# Designing a minibinder for a Baseplate J family protein

The target is a Baseplate J family protein from Paenibacillaceae.

Target sequence: MERRGTVKCTIISSSFESPSAELVKDVQTIIDPEVNQGKGMGFAPIGHTVTIKGAVSVSIHVTTTLTLEAGISVSQVKADVENVIADYLRTLRMSWKEEDRTVVRVSQLEARILNVKGIADIADTKLNGKGANVELDTEELPVMGTVTLNG

Starting binder: GIYRYEFTIETDDYTIDISIFVQVDEEEEEELVEKIDELAEENFEDLVDFLDSNGLPFLVYFKVTTKDGKVLRFAILKDGGEDIFMKVEFENQ

Modelled complex:
């Protein structure tokens, strides 16, 4: 589609993380070099001014209460729970470009955590201090913050 | 130069408009441009596979329109290495 005007492109690194300033600058040069912007000197068509910006990380702090199977302690499951949380958030970052806004869902986290061996039940899950989903802005990426497991 | 190829995929739920932008030095790679043109007439997946396999830099732009009129725009820049994923927003529209 060829529309005249200003275009904002928000990028994510190939590892699905916030990009470095250097990557942002390199992509800017490839797409619409700052010298003679809008003149078709990169991939952007003539008449489009494209500004490249990097996506910004937002920490997701998780607190939850676990009911553990007999003989199991929190320390025995913590690494697995952290991996499950990190994996879920990475999945959200991998689909980030295909969504208007990313939503980190309590129910999705709880379902995934319940699959960890040794965990019988989960309750009182909070994301960034609230028992509600976290809705991020268009340019924001969820990354794992602190994980507090009560059991 | 920059060559542009367009495709449309329509389903019951949404329409996907795809633009592929390819940078090719036509003075040294005239046969490559002819192959790209040939593949573009067949389907976009074969074109993308060919571009990826040959390490050619290209940009794939997607405009997804749902039946209720919501529009999502994103792109993938492939520059001989790692993919760069981006969201695209037009500010005057």
């Amino acid at each position: 589609m060829e529309r005249r005007g200003t275009v904002k492109c928000t990028i994510i690194s190939s590892s699905f993380e916030s990009p470095s300033a250097e990557l942002v600058k390199d992509v800017q040069t490839i797409i619409d070099p700052e010298v003679n912007q809008g003149k078709g000197m990169g991939f952007a068509p003539i008449g489009h001014t494209v500004t490249i910006k990097g996506a910004v990380s937002v920490s997701i702090h998780v607190t939850t209460t676990l009911t553990l199977e007999a003989g199991i302690s929190v320390s025995q499951v913590k690494a697995d729970v952290e991996n499950v949380i990190a994996d879920y958030l990475r999945t959200l970052r991998m689909s980030w470009k295909e969504e208007d806004r990313t939503v980190v869902r309590v129910s999705q986290l709880e379902a995934r955590i319940l699959n960890v061996k040794g965990i019988a039940d989960i309750a009182d899950t909070k994301l960034n201090g609230k028992g509600a989903n976290v809705e991020l802005d268009t340019e924001e990426l969820p990354v794992m913050g602190t994980v507090t497991l009560n059991g | 130069g920059i060559y542009r190829y367009e495709f449309t995929i329509e389903t019951d739920d949404y329409t996907i408009d795809i633009s592929i932008f390819v940078q090719v030095d036509e003075e040294e790679e005239e046969e490559l441009v002819e192959k790209i043109d040939e593949l573009a007439e067949e389907n976009f997946e074969d074109l993308v596979d060919f571009l990826d396999s040959n390490g050619l830099p290209f940009l794939v732009y997607f405009k997804v329109t749902t039946k209720d009129g919501k529009v999502l725009r994103f792109a993938i820049l492939k520059d001989g290495g790692e993919d760069i994923f981006m969201k695209v927003e037009f500010e005057n529209q």

All structures and binding effects here are model predictions, and experiments could show something different.

## The binder's sheet and fifth strand

What does L59F/E82Q do? Binder L59, in the third strand, packs against target I31 and F43, while binder E82 rests on target S14.

Prediction: Computed binding stays about level, and the starting design remains the parent sequence. F59 keeps the leucine's partners and Q82 only grazes the target, so the larger ring seems to fit without adding much.

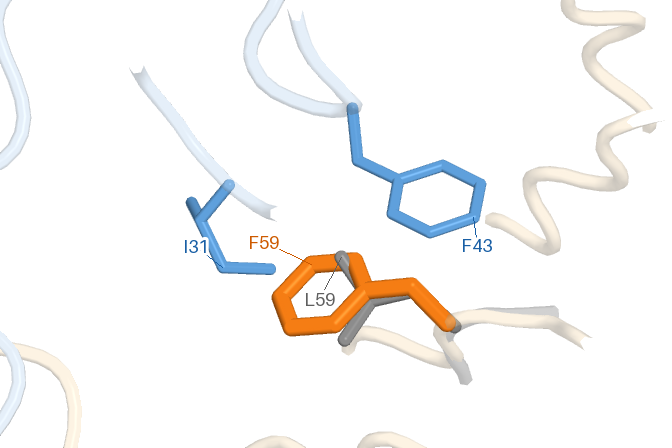
L59F is shown near target I31 and F43, with the old side chain gray, the new one orange and target residues blue. Only one of the repeated predictions is pictured each time, with dashes for its possible hydrogen bonds; the text counts only contacts that most of the models share.

How does D83Y/I84R fare? Binder D83 grazes target S14, and binder I84 sits against target I11, L23 and V27.

Prediction: The variant ranks far lower and cannot be placed reliably on the target. Pushing a charged arginine into a hydrophobic patch is the likely cause, though Y83 may contribute.

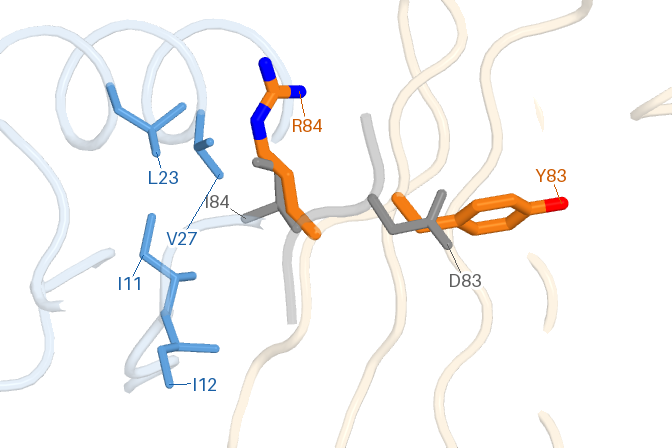
I84R and D83Y are shown with target I11, I12, L23 and V27.

What about L72I/F90L? Binder L72 lies against target E98, and binder F90 against target V7.

Prediction: The ranking hardly moves, so the parent sequence stays. Both new side chains keep the same partners, suggesting that either site accepts another hydrophobic shape.

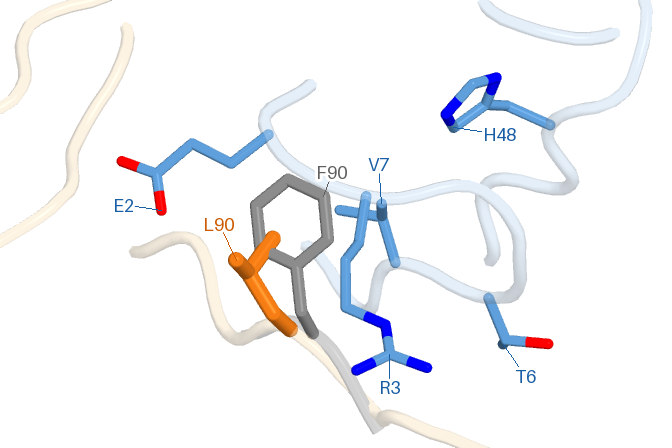
F90L is shown with target E2, R3, T6, V7 and H48.

How does the interface respond to E6Q/I84L? Binder E6 makes no lasting target contact, while I84 occupies the patch formed by target I11, L23 and V27.

Prediction: Computed binding goes down. L84 still reaches that patch and adds target S13, but binder F74, I76 and L77 each lose a contact. Leucine's different branching may shift how the sheet sits, although E6Q is not ruled out.

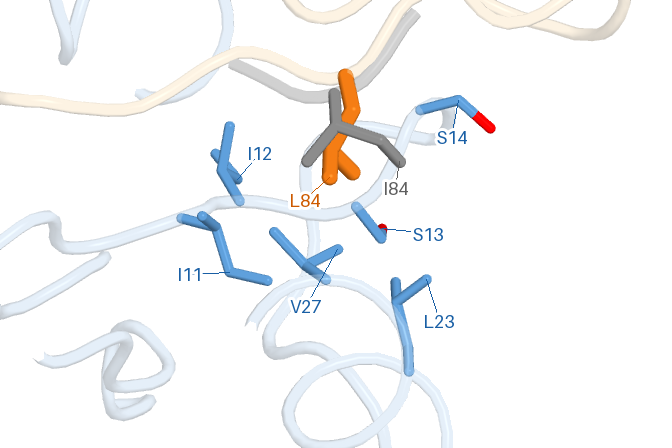
I84L is shown with target I11, I12, S13, S14, L23 and V27.

What follows from I2F/D83H/I84E? Binder I2 touches target F43, D83 brushes target S14, and I84 covers the same nonpolar patch.

Prediction: Computed binding drops sharply, with no dependable binding pose. The three replacements cannot be separated, but glutamate, like arginine, would bring a charge to a surface poorly suited to it.

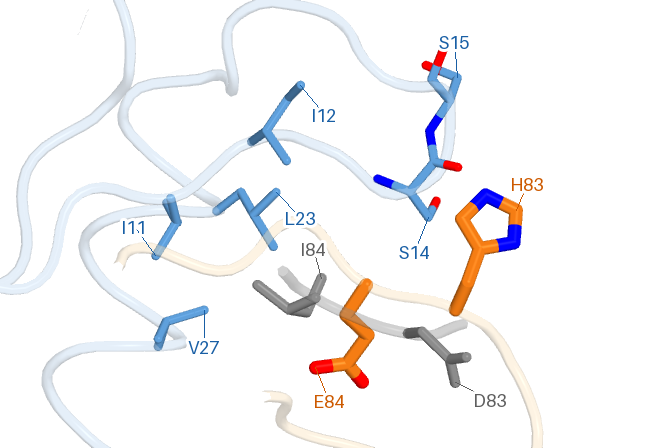
I84E and D83H, laid onto the parent sequence's pose, are shown with target I11, I12, S14, L23 and V27.

## The region around target W96 and K97

What happens with K87W/V88I? Binder K87 pairs its backbone with target T10, packs against target W96, K97 and T138, and hydrogen-bonds to the backbones of target W96, E99, D100 and T138. Binder V88 touches target C9.

Prediction: This variant ranks far lower, and its position on the target is uncertain. Lysine's amino group can serve several backbone oxygens at once, which a bulky tryptophan cannot. That probably matters more than the extra carbon at 88.

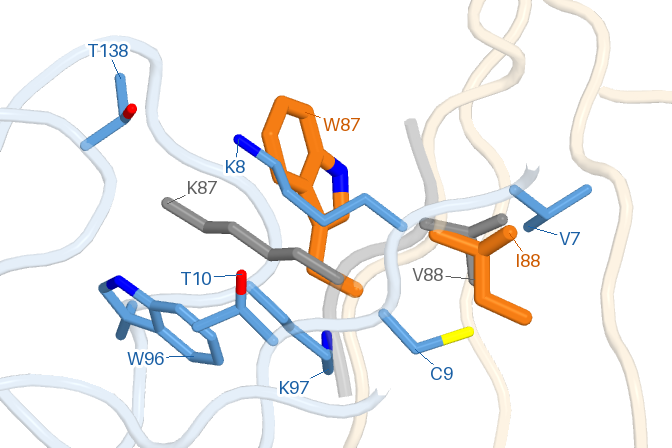
K87W and V88I are shown with target C9, T10, W96, K97 and T138.

Where does K70H/F85Q lead? Binder K70 has no steady partner on the target. Binder F85 pairs its backbone with target I12 and packs against target I12, F16 and K97.

Prediction: Computed binding falls steeply, and no trustworthy complex emerges. Glutamine could in principle keep the backbone pairing, so losing the ring's broad nonpolar surface is the likelier explanation.

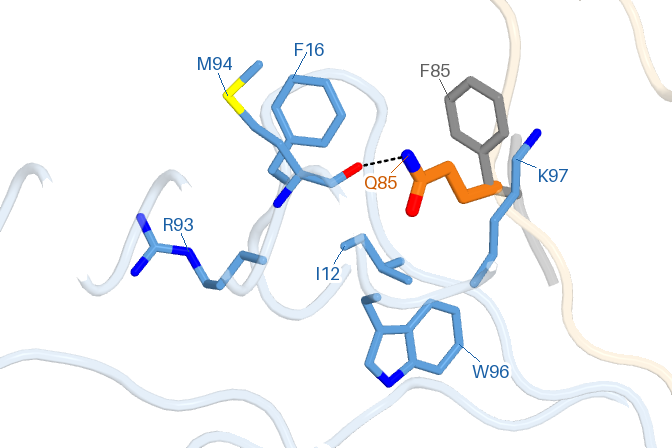
F85Q is shown with target I12, F16, W96 and K97.

How does Q23Y/K87N compare with the parent sequence? Binder Q23 lies on target F43, and K87 reaches the target backbone around W96 to D100.

Prediction: It ranks far lower, without a well-defined pose. Asparagine can donate hydrogen bonds, but it is neutral and probably too short to stand in for lysine. The share due to Y23 is unknown.

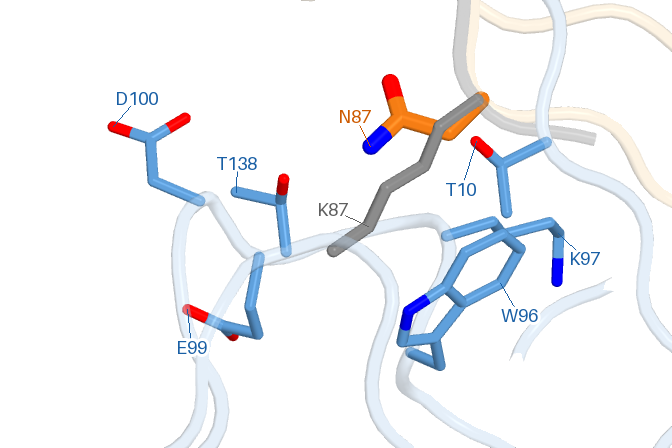
K87N is shown with target T10, W96, K97, E99, D100 and T138.

And K87L/E89R? Alongside K87 and its hydrogen bonds, binder E89 makes both a backbone pairing and a salt bridge with target K8.

Prediction: Computed binding goes far down, and the binder finds no convincing placement. Leucine has no side-chain donor, and arginine would face target K8 with a like charge. Either could be costly.

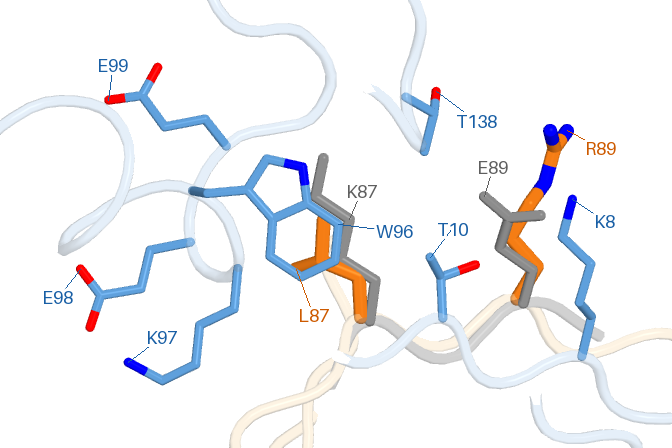
K87L and E89R, laid onto the parent sequence's pose, are shown with target K8, T10, W96, K97, E99 and T138.

## The target's N-terminal end

What is the effect of T15I/F90Y? Binder T15 has no regular contact with the target, and F90 packs against target V7.

Prediction: Computed binding goes up, and this variant becomes the parent sequence. Y90 keeps target V7, adds packing with target E2 and H48, and hydrogen-bonds to that histidine. Binder F21 and Y61 also pick up target M1. Since I15 makes no steady contact, the tyrosine hydroxyl is the likelier source of the gain.

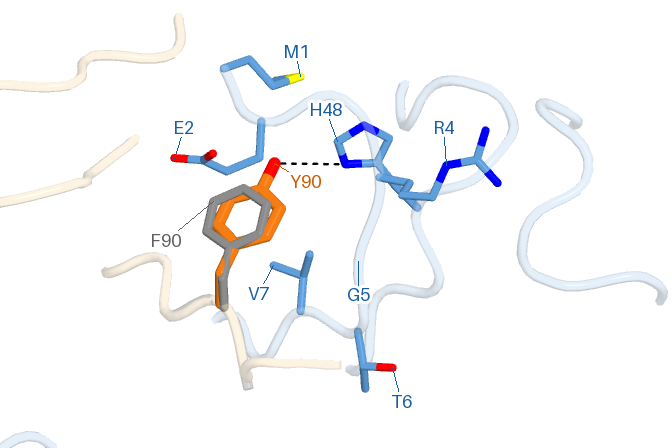
F90Y is shown with target M1, E2, V7 and H48.

What does L72I/R73N/Y90F bring? Binder L72 touches target E98, R73 forms a salt bridge with target E2, and Y90 contacts target E2, V7 and H48.

Prediction: The variant ranks lower and is set aside. I72 keeps its partner, but N73 loses the salt bridge, F90 retains only target V7, and some packing on target M1 and P45 disappears. Both lost polar links may help hold this end of the target.

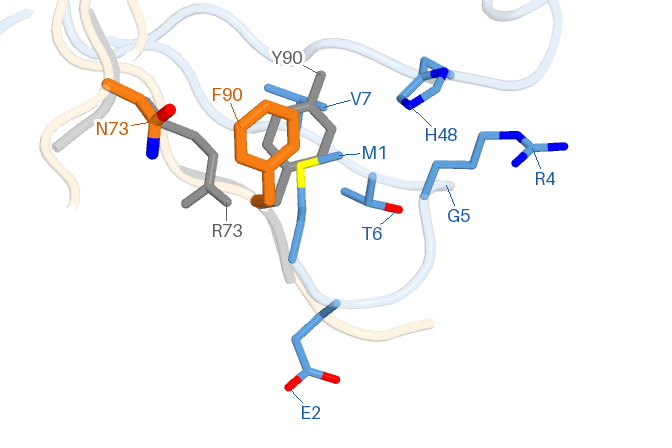
Y90F and R73N are shown with target M1, E2, V7 and H48.

How does E41R/P57N/E91L turn out? Binder E41, in a helix, has no steady target contact, and P57, in a loop, skims target F43. Binder E91 pairs its backbone with target T6.

Prediction: It ranks higher, and all three replacements pass into the parent sequence. L91 keeps the pairing and packs against target T6 and K8, while R41 and N57 form nothing new. Elsewhere, binder D79 gains target I30 and binder M86 gains target I31. Leucine lying along the lysine's carbon chain is a plausible benefit, but it is not tested alone.

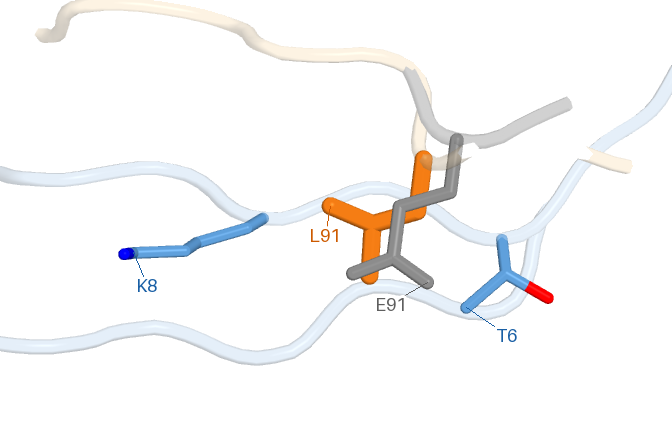
E91L is shown with target T6 and K8.

## Along the binder's fourth and fifth strands

What comes of E82Q/K87L/E89L? Binder E82 grazes target S14, and K87 hydrogen-bonds to the backbones of target E99, D100 and T138. Binder E89 pairs with the backbone of target K8 and here lies near the like-charged target E139.

Prediction: Computed binding goes down a long way. Both leucines keep their backbone pairings, but L87 packs only against target W96 and the lysine's side-chain hydrogen bonds are gone. Neighboring contacts with target K97 and E98 also lapse. Strand pairing alone seems insufficient, and any relief of repulsion at 89 does not compensate.

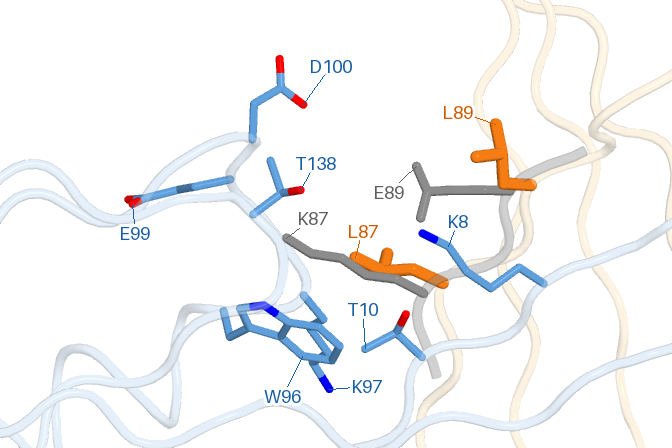
K87L and E89L are shown with target K8, T10, W96, K97, E99, D100 and T138.

Where does D79L/F85Y/L91E land? Binder D79 touches target I30, F85 packs against target I12, F16 and K97, and L91 lies on target T6 and K8.

Prediction: It ranks about level, leaving the parent sequence unchanged. L79 touches target D26 instead, Y85 adds target S13 and S14, and E91 gives up packing on target K8. Contacts with target M1 and E2 are also lost, so gains and losses may cancel.

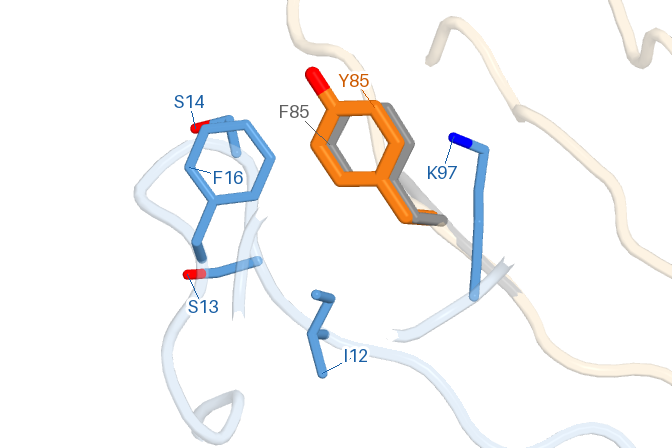
F85Y is shown with target I12, S13, S14, F16 and K97.

What about F74Y/D79L? Binder F74 lies against target K97 and E98, and D79 against target I30.

Prediction: Computed binding rises, making this the new parent sequence. Y74 keeps the same partners, L79 packs against both target D26 and I30, and binder N57 also meets that isoleucine. Leucine removes a negative charge near target D26, and a tyrosine hydroxyl may suit the charged surface at 74. Neither can take sole credit, as D79L also appears in the preceding variant without a net gain.

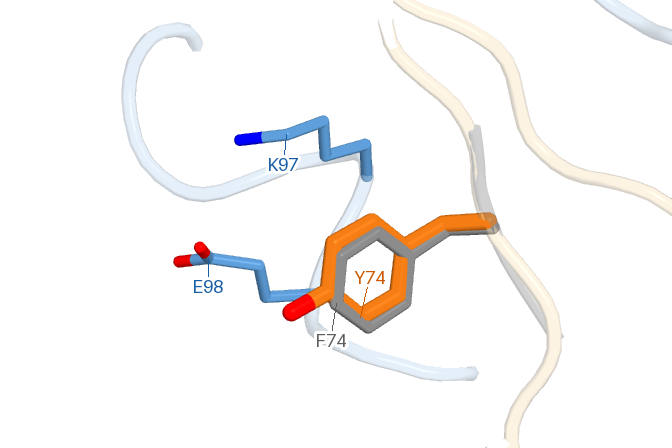
F74Y is shown with target K97 and E98.

How does Q23L/L72I fare? Binder Q23 rests on target F43, and binder L72 on target E98.

Prediction: Computed binding is essentially unchanged, and neither replacement is kept. Both preserve their partners, though binder K87 loses its hydrogen bond to target W96. These two positions appear to allow some choice.

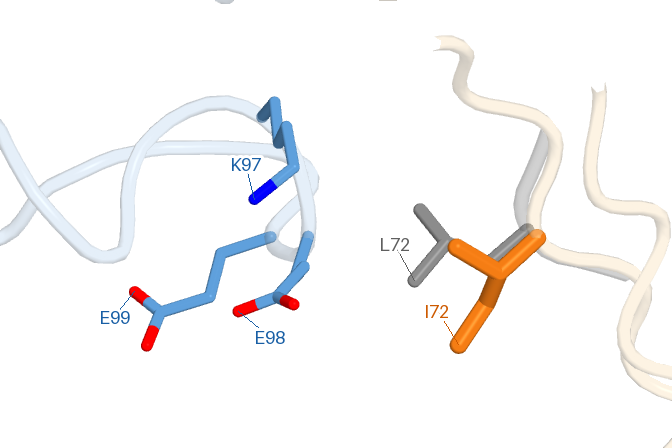
L72I is shown with target K97, E98 and E99.

What does I15T/F85Y do? Binder I15 has no steady target contact, while F85 now packs against target I12, S13, S14, F16 and K97.

Prediction: The ranking holds about steady, as does the parent sequence. Y85 makes the same contacts as phenylalanine, so the ring seems to be what counts. Restoring T15 at no evident cost also supports Y90 as the source of the earlier gain.

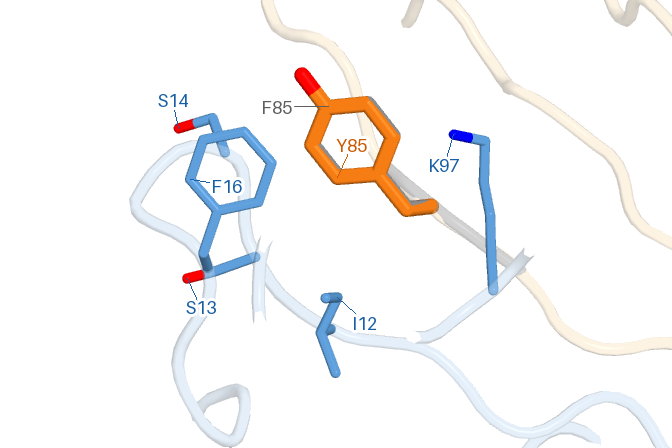
F85Y is shown with target I12, S13, S14, F16 and K97.

## What the target wants from a binder

The best design carries T15I/E41R/P57N/F74Y/D79L/F90Y/E91L. It ranks far higher than the start, and its predicted interface is confident.

Final binder: GIYRYEFTIETDDYIIDISIFVQVDEEEEEELVEKIDELARENFEDLVDFLDSNGLNFLVYFKVTTKDGKVLRYAILKLGGEDIFMKVEYLNQ

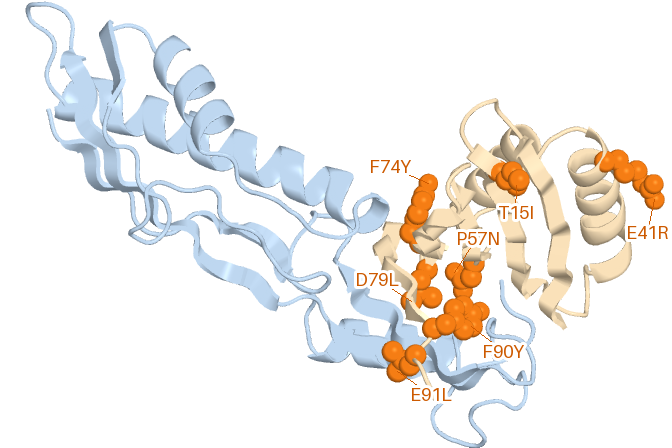
The final complex shows the target in pale blue and the binder in pale orange, with side chains that differ from the start as orange spheres.

The predictions favor a binder strand, residues 83 to 91, that pairs backbone to backbone with the target from S14 to T6. Along it they favor isoleucine at 84 for the patch of target I11, L23 and V27, phenylalanine or tyrosine at 85 against target I12, F16 and K97, and lysine at 87 to reach the backbone near target W96 to D100 and T138. Tyrosine at 90 adds a hydrogen bond to target H48.

Around that strand, binder L59 and L77 cover the nonpolar surface at target I31 and F43, while binder R73 and E89 complement the charges of target E2 and K8. Y74, L79 and L91 are favored only as parts of combined replacements. Binder positions 23, 59, 72 and 82 appear to tolerate the alternatives tried.

The predictions argue against a charge at 84, loss of the ring at 85, and replacement of K87. Every variant with one of these changes ranks far lower, though each also carries other replacements.